# Design review: a nanobody against an oomycete YCII-related domain-containing protein

Target sequence: MLRTIRQVTARSPLSFRAMSTAVDKKFYILRYEYVGDILDRRGPFRAEHLERAVNAKKDGHVVMGGALVNPPDAGVFIFNVADKTLIEDFAKADPYVLNDLVTSYSIREWTVVV

Starting nanobody sequence: QLQLVESGGGLVQPGGSLRLSCEASGFTGSIKTTGWYRQAPGKQRELVAFILDDGITGYADSVKGRFTISRDNAKNTVYLQMNSLRPEDTAIYYCATLAERLGEEIKGKFYWGKGTPVTVSS

A model of the two together, with the target as the first chain:
Amino acid sequence: MLRTIRQVTARSPLSFRAMSTAVDKKFYILRYEYVGDILDRRGPFRAEHLERAVNAKKDGHVVMGGALVNPPDAGVFIFNVADKTLIEDFAKADPYVLNDLVTSYSIREWTVVV
Amino acid sequence: QLQLVESGGGLVQPGGSLRLSCEASGFTGSIKTTGWYRQAPGKQRELVAFILDDGITGYADSVKGRFTISRDNAKNTVYLQMNSLRPEDTAIYYCATLAERLGEEIKGKFYWGKGTPVTVSS
Repeated sequence: MLRTIRQVTARSPLSFRAMSTAVDKKFYILRYEYVGDILDRRGPFRAEHLERAVNAKKDGHVVMGGALVNPPDAGVFIFNVADKTLIEDFAKADPYVLNDLVTSYSIREWTVVV
Repeated sequence: QLQLVESGGGLVQPGGSLRLSCEASGFTGSIKTTGWYRQAPGKQRELVAFILDDGITGYADSVKGRFTISRDNAKNTVYLQMNSLRPEDTAIYYCATLAERLGEEIKGKFYWGKGTPVTVSS
């Protein structure tokens, strides 16, 4: 249940000279496929799930995230990161994934035009 | 295709111990998480313990200090050592694994074993 955050240090990826850190980052879509009874079962896990998403946004990794409605069968998170491993680590430790609310997920790069 | 086979369940008295095994077989991409889940009659299936590919483990509050999850990579087997068993631990225990397909596109899916029953009773 607990996920220890790896080091977060000032020598992080973008800071040197090349400043065009946008060149090193790409946009990705993380899509969760939810179980059919997600609304009935998410309650005990929702606060931590949302906190993790909010923290990832504060860290500059998640641009926005949310869930589809009618039906609420998927979650979608837009990531802007250099390394897909950050997204894998986010997903594998998500309480929704660990607690059997997500049956599968995908991580796909996409081209942002607007 | 990834297959998971649980073993080690049975009948045990309160205070006793059991060791569950989950053996993975078949070719697939990478395994990211293996977990033990349990479902008692009339209840939702719940997470008991997990182990991530980097070795990080976690436990439900109800089993902390009594259960230990571990992995033997040479045998492709994940274990759940259950000590100080209580009647409330009675359930069907399932092994489940999050596996990701290799490639430029990452696709993850959970795979489930068929379960092994555990009964804790006088």

The site on this YCII-related domain has two parts. A helical surface presents Lys84, Glu88, Lys92, Val97, Leu98 and Asn99, and a loop carrying Asp100 leads to a strand running from Thr103 to Arg108. Both chains are numbered sequentially, without an antibody numbering scheme.

The starting nanobody lays CDR3 along that strand, making backbone hydrogen bonds to it. CDR1 and CDR2 form salt bridges with target Glu88 and Lys92, while the framework covers target Leu98 to Asp100.

Every verdict on binding here is computed from a predicted structure, and nothing is measured. Each mutant is built on and compared with the template, meaning the best design so far.

## CDR2 and the helical surface

The double mutant D53W, I56L is predicted to be severely damaging. In the template, binder Asp53 forms a salt bridge with target Lys92, while Ile56 has no consistent partner. The mutant cannot be placed reliably on the target. Losing the charge pair is a plausible cause, though this mutant does not separate the two mutations.

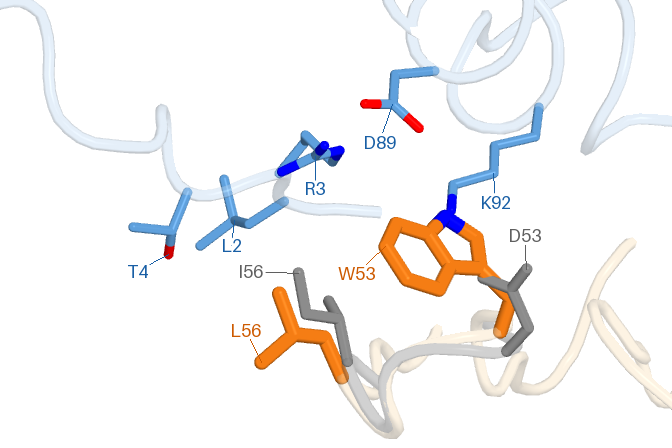
D53W and I56L overlaid on the template's pose near target Asp89 and Lys92, with old side chains gray, new ones orange and target residues blue. Throughout, dashed lines are the polar contacts of just the one model drawn; the text counts only contacts that most of the models share.

## CDR3 at the ends of the target strand

E105V, in CDR3, is predicted to do heavy damage. Binder Glu105 lies against target Arg108 and forms a salt bridge with it. Valine cannot supply that charge, and no dependable binding pose emerges.

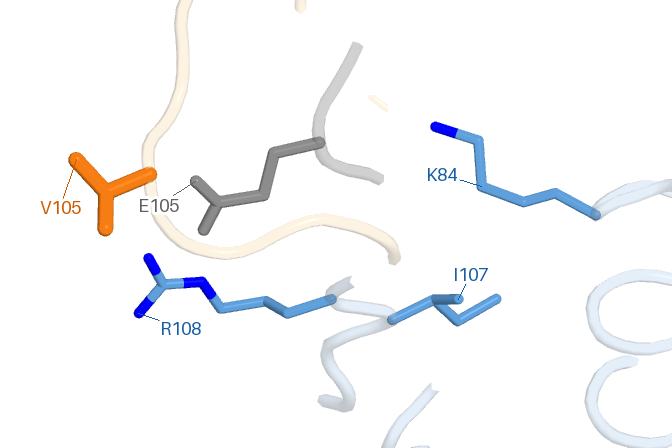
E105V overlaid on the template's pose, with target Lys84, Ile107 and Arg108.

F110T is predicted to be advantageous and becomes the template. Binder Phe110 rests on target Val97 and shares a backbone hydrogen bond with target Thr103, whereas Thr110 only grazes Thr103. Binder Leu98 now reaches Val97, so the smaller side chain may let CDR3 settle differently against the helical surface.

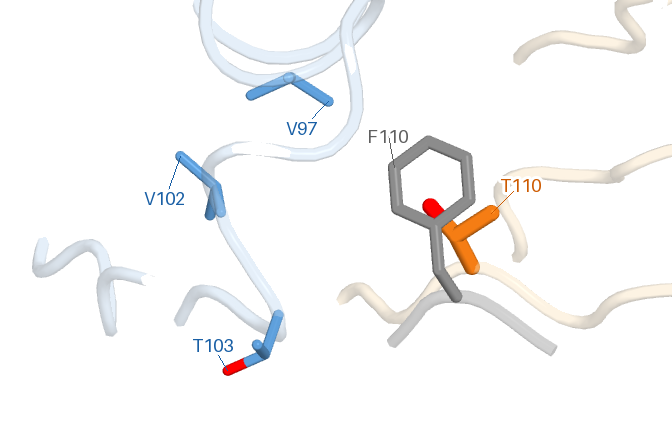
F110T with target Val97, Val102 and Thr103.

When E105V is made on the Thr110 template, the prediction is again strongly damaging. Here both glutamate and valine lie against target Arg108 without a salt bridge. The mutant even adds a hydrogen bond involving the backbone between binder Glu104 and target Lys84, and packing between binder Lys107 and target Ser106. These contacts do not explain the loss.

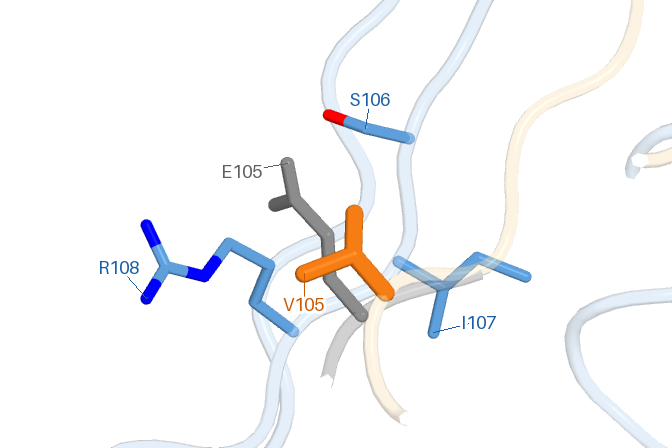
E105V with target Ser106, Ile107 and Arg108.

## CDR2 at target Lys92

D53W alone is predicted to be highly damaging. It removes the salt bridge from binder Asp53 to target Lys92, and the complex can no longer be modelled with confidence. This mutation is therefore harmful without I56L, probably because a bulky neutral ring is a poor substitute for a small acid beside lysine.

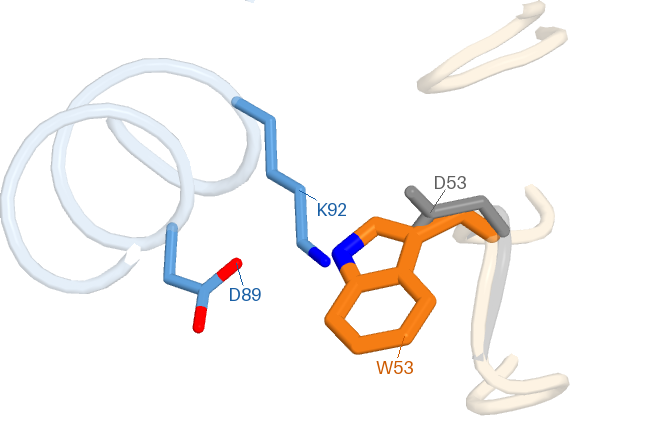
D53W overlaid on the template's pose, with target Asp89 and Lys92.

## CDR3 along the strand and beside target Glu88

Together, E105V and K107E are predicted to be advantageous, and both join F110T in the template. Binder Val105 keeps the packing against target Arg108. Binder Lys107 brushes target Tyr105 and Ser106, and Glu107 brushes only Tyr105.

Since E105V alone does badly on the same template, K107E makes the difference in the presence of valine, although it forms no new salt bridge. One possible reading is electrostatic: E105V makes the loop more positive near target Arg108, and K107E more than offsets that change. Whether valine itself helps remains unknown.

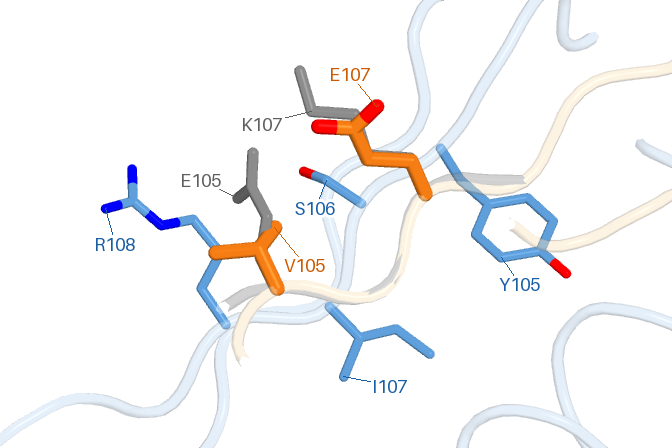
E105V and K107E along the target strand from Tyr105 to Arg108.

For I106M with T110Q, the predicted effect is very damaging. Binder Ile106 fits against target Lys84, Glu88 and Ile107 and pairs its backbone with Ile107, while binder Thr110 has only slight contact with target Thr103. The mutant has no trustworthy pose. Flexible methionine may fill the space less well than branched isoleucine, but the glutamine could also be responsible.

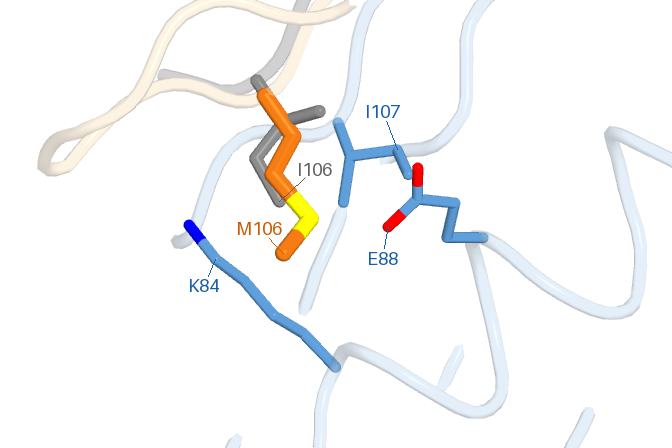
I106M with target Lys84, Glu88 and Ile107.

E100F is predicted to be severely damaging. Binder Glu100 sits close to the like charge of target Glu88, yet it packs against both Glu88 and target Tyr105 and hydrogen-bonds to the tyrosine. Phenylalanine removes the charge and the side chain's ability to hydrogen-bond, and the binding pose becomes uncertain. The polar contact and fit may be worth more than relief from repulsion.

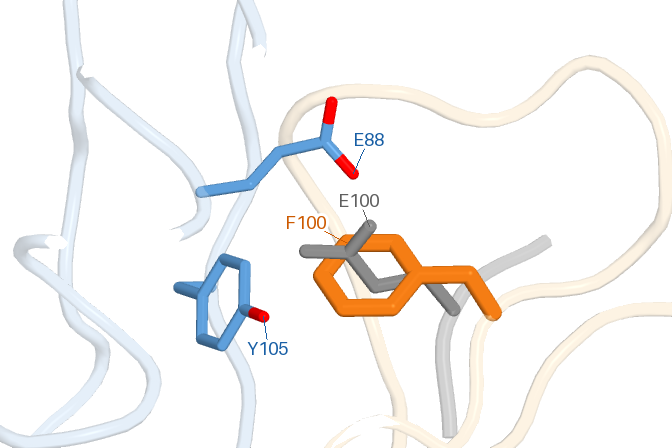
E100F overlaid on the template's pose, with target Glu88 and Tyr105.

G108M also comes out as strongly damaging in the prediction. Binder Met108 keeps glycine's backbone hydrogen bond to target Tyr105 and adds packing against it, while binder Thr110 gains a backbone bond to target Thr103. However, binder Glu100 loses its hydrogen bond to Tyr105 and its contact with target Glu88. The added side chain appears to displace Glu100, at a cost the new contacts do not repay.

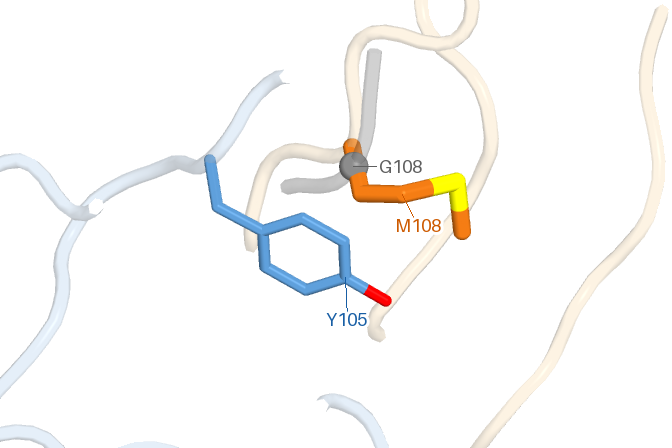
G108M with target Tyr105.

## CDR2 and CDR3 around target Lys92 and Tyr105

Combining L52K with V105L is predicted to be highly damaging. Binder Leu52, in CDR2, skims target Lys92 and Ala93, and binder Val105 leans on target Arg108. No reliable complex is obtained. A new lysine beside Lys92 could be repelled, but that effect cannot be separated from the larger side chain at 105.

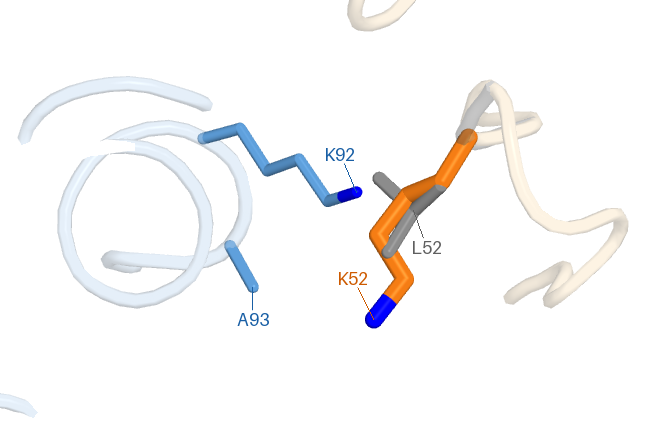
L52K overlaid on the template's pose, with target Lys92 and Ala93.

Heavy damage is predicted for E100Y with K109L. Binder Lys109 makes only glancing contact with target Thr103 and Ser104, whereas binder Glu100 holds the hydrogen bond to target Tyr105. The mutant's placement is unresolved. As with E100F, an aromatic ring may fit poorly at 100, although K109L may contribute.

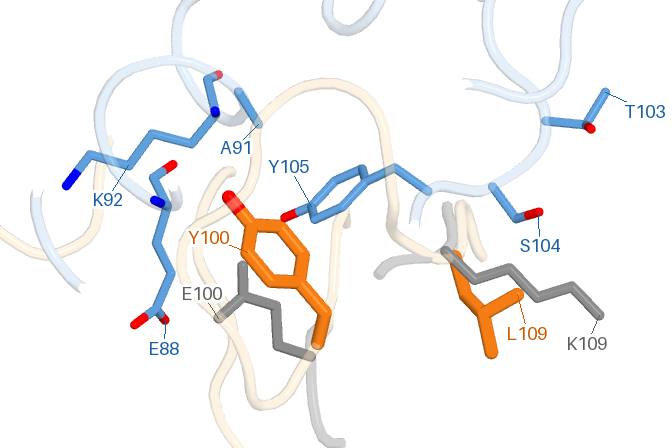
E100Y and K109L overlaid on the template's pose, with target Glu88, Lys92, Thr103, Ser104 and Tyr105.

The L98W, V105E mutant is predicted to be severely damaging. Binder Leu98 nestles among target Lys92, Val97 and Tyr105, and binder Val105 meets target Arg108. The mutant yields no convincing pose. Because earlier templates accommodate Glu105, crowding by tryptophan is the likelier cause, though glutamate at 105 now has Glu107 as a neighbor in the loop.

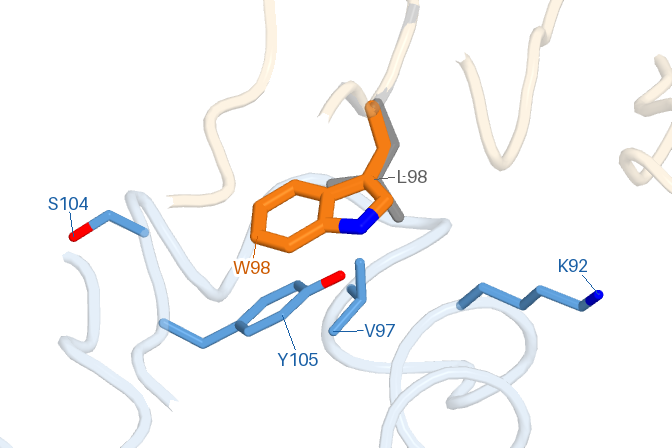
L98W overlaid on the template's pose, with target Lys92, Val97, Ser104 and Tyr105.

## CDR3 against target Lys84, Glu88 and Ile107

L102R with I106V is predicted to be tolerated, with essentially no change, and the template stays as it is. Binder Leu102 hardly reaches target Glu88, but Arg102 forms a salt bridge with it. Binder Val106 retains isoleucine's packing against target Lys84, Glu88 and Ile107, along with the backbone bond. Both mutations may be neutral, or a gain from one may cancel a loss from the other.

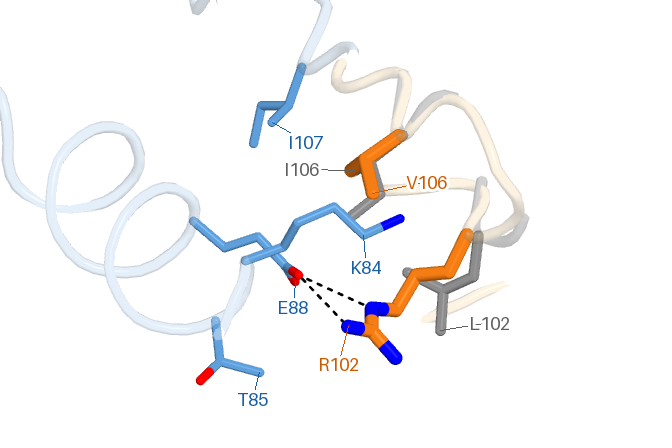
I106V and L102R with target Lys84, Thr85, Glu88 and Ile107.

L102R with I106E is predicted to be strongly damaging. Binder Glu106 keeps the backbone bond and trades packing on target Lys84 for a salt bridge, but it also lies close to the like charge of target Glu88. Binder Arg102 pairs with Glu88 while approaching the positive Lys84, and the pose shifts. Comparison with the previous mutant implicates Glu106, suggesting that a nonpolar side chain better suits this spot between opposite charges.

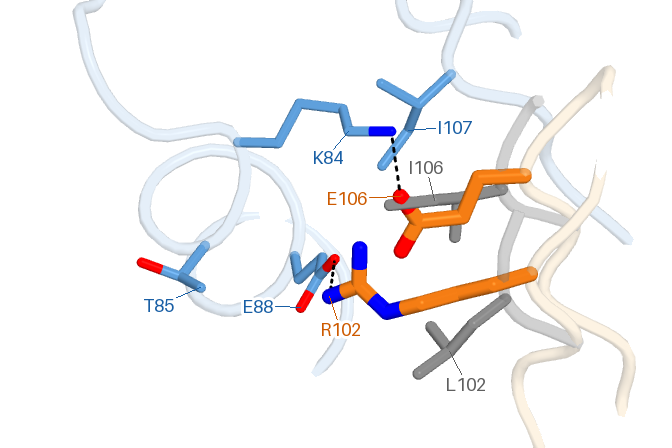
I106E and L102R with target Lys84, Thr85, Glu88 and Ile107.

The prediction for I106H with G108Y is very damaging. Both backbone bonds survive, but binder His106 leaves isoleucine's three packing partners for target Arg108. Binder Tyr108 lies against target Glu88, Tyr105 and Ile107 and hydrogen-bonds to Glu88, while binder Glu100 loses its packing and its bond to Tyr105. This echoes G108M and suggests that bulk at 108 competes with Glu100, though the histidine may share the blame.

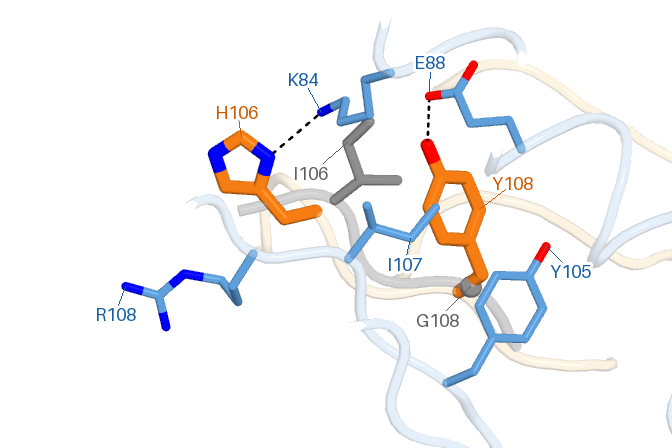
I106H and G108Y with target Lys84, Glu88, Tyr105, Ile107 and Arg108.

## CDR1 and the CDR3 periphery

T33I with E104D is predicted to be highly damaging. Binder Thr33 only lightly touches target Lys92 and Leu98, as binder Glu104 does target Lys84 and Ile107. The mutant cannot be positioned with confidence, and such sparse contacts do not account for so large an effect.

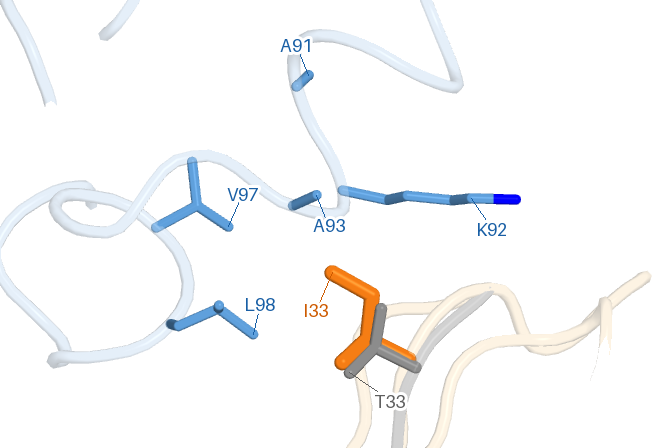
T33I overlaid on the template's pose, with target Ala91, Lys92, Ala93, Val97 and Leu98.

## The whole interface

The best design in the series carries E105V, K107E and F110T. Its predicted binding is far better than the starting nanobody's, and its interface is modelled with confidence.

Final nanobody sequence: QLQLVESGGGLVQPGGSLRLSCEASGFTGSIKTTGWYRQAPGKQRELVAFILDDGITGYADSVKGRFTISRDNAKNTVYLQMNSLRPEDTAIYYCATLAERLGEVIEGKTYWGKGTPVTVSS

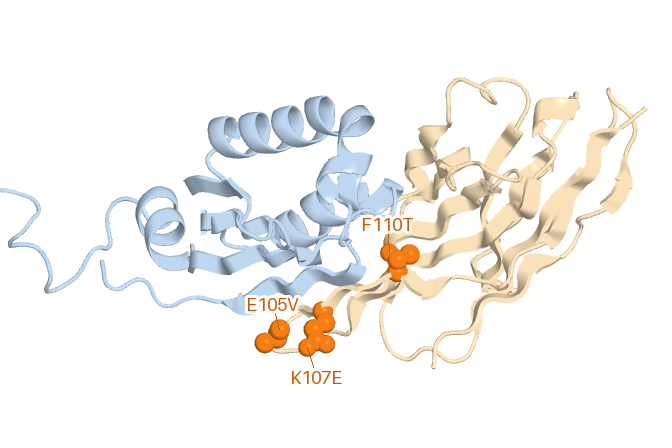
The final complex, with the target pale blue, the binder pale orange and the side chains changed by E105V, K107E and F110T as orange spheres.

The predictions favor a CDR3 that pairs with the target strand through the backbones of binder positions 106 and 108. They prefer a branched nonpolar residue at 106 (isoleucine, or valine alongside Arg102), glycine at 108, glutamate at 100 to bond with target Tyr105, and leucine at 98. Threonine is favored over phenylalanine at binder position 110, and Val105 is favored only in the company of Glu107.

On the helical surface, the favored design meets target Lys92 with Asp53 and Asp54, and target Glu88 with Lys32. Framework residues Tyr37, Arg45, Leu47, Phe50 and Trp112 cover target Leu98 to Asp100, although no mutant tests them.

In the binder, the predictions argue most directly against aromatic replacements for Asp53 or Glu100, bulk at 108, an acid at 106, and valine at 105 while Lys107 remains. Evidence from double mutants alone also suggests caution with tryptophan at 98, lysine at 52, and even modest changes at 33 and 104. Above all, they favor preserving the existing fit around target Glu88 and Tyr105 over adding contacts that disturb it.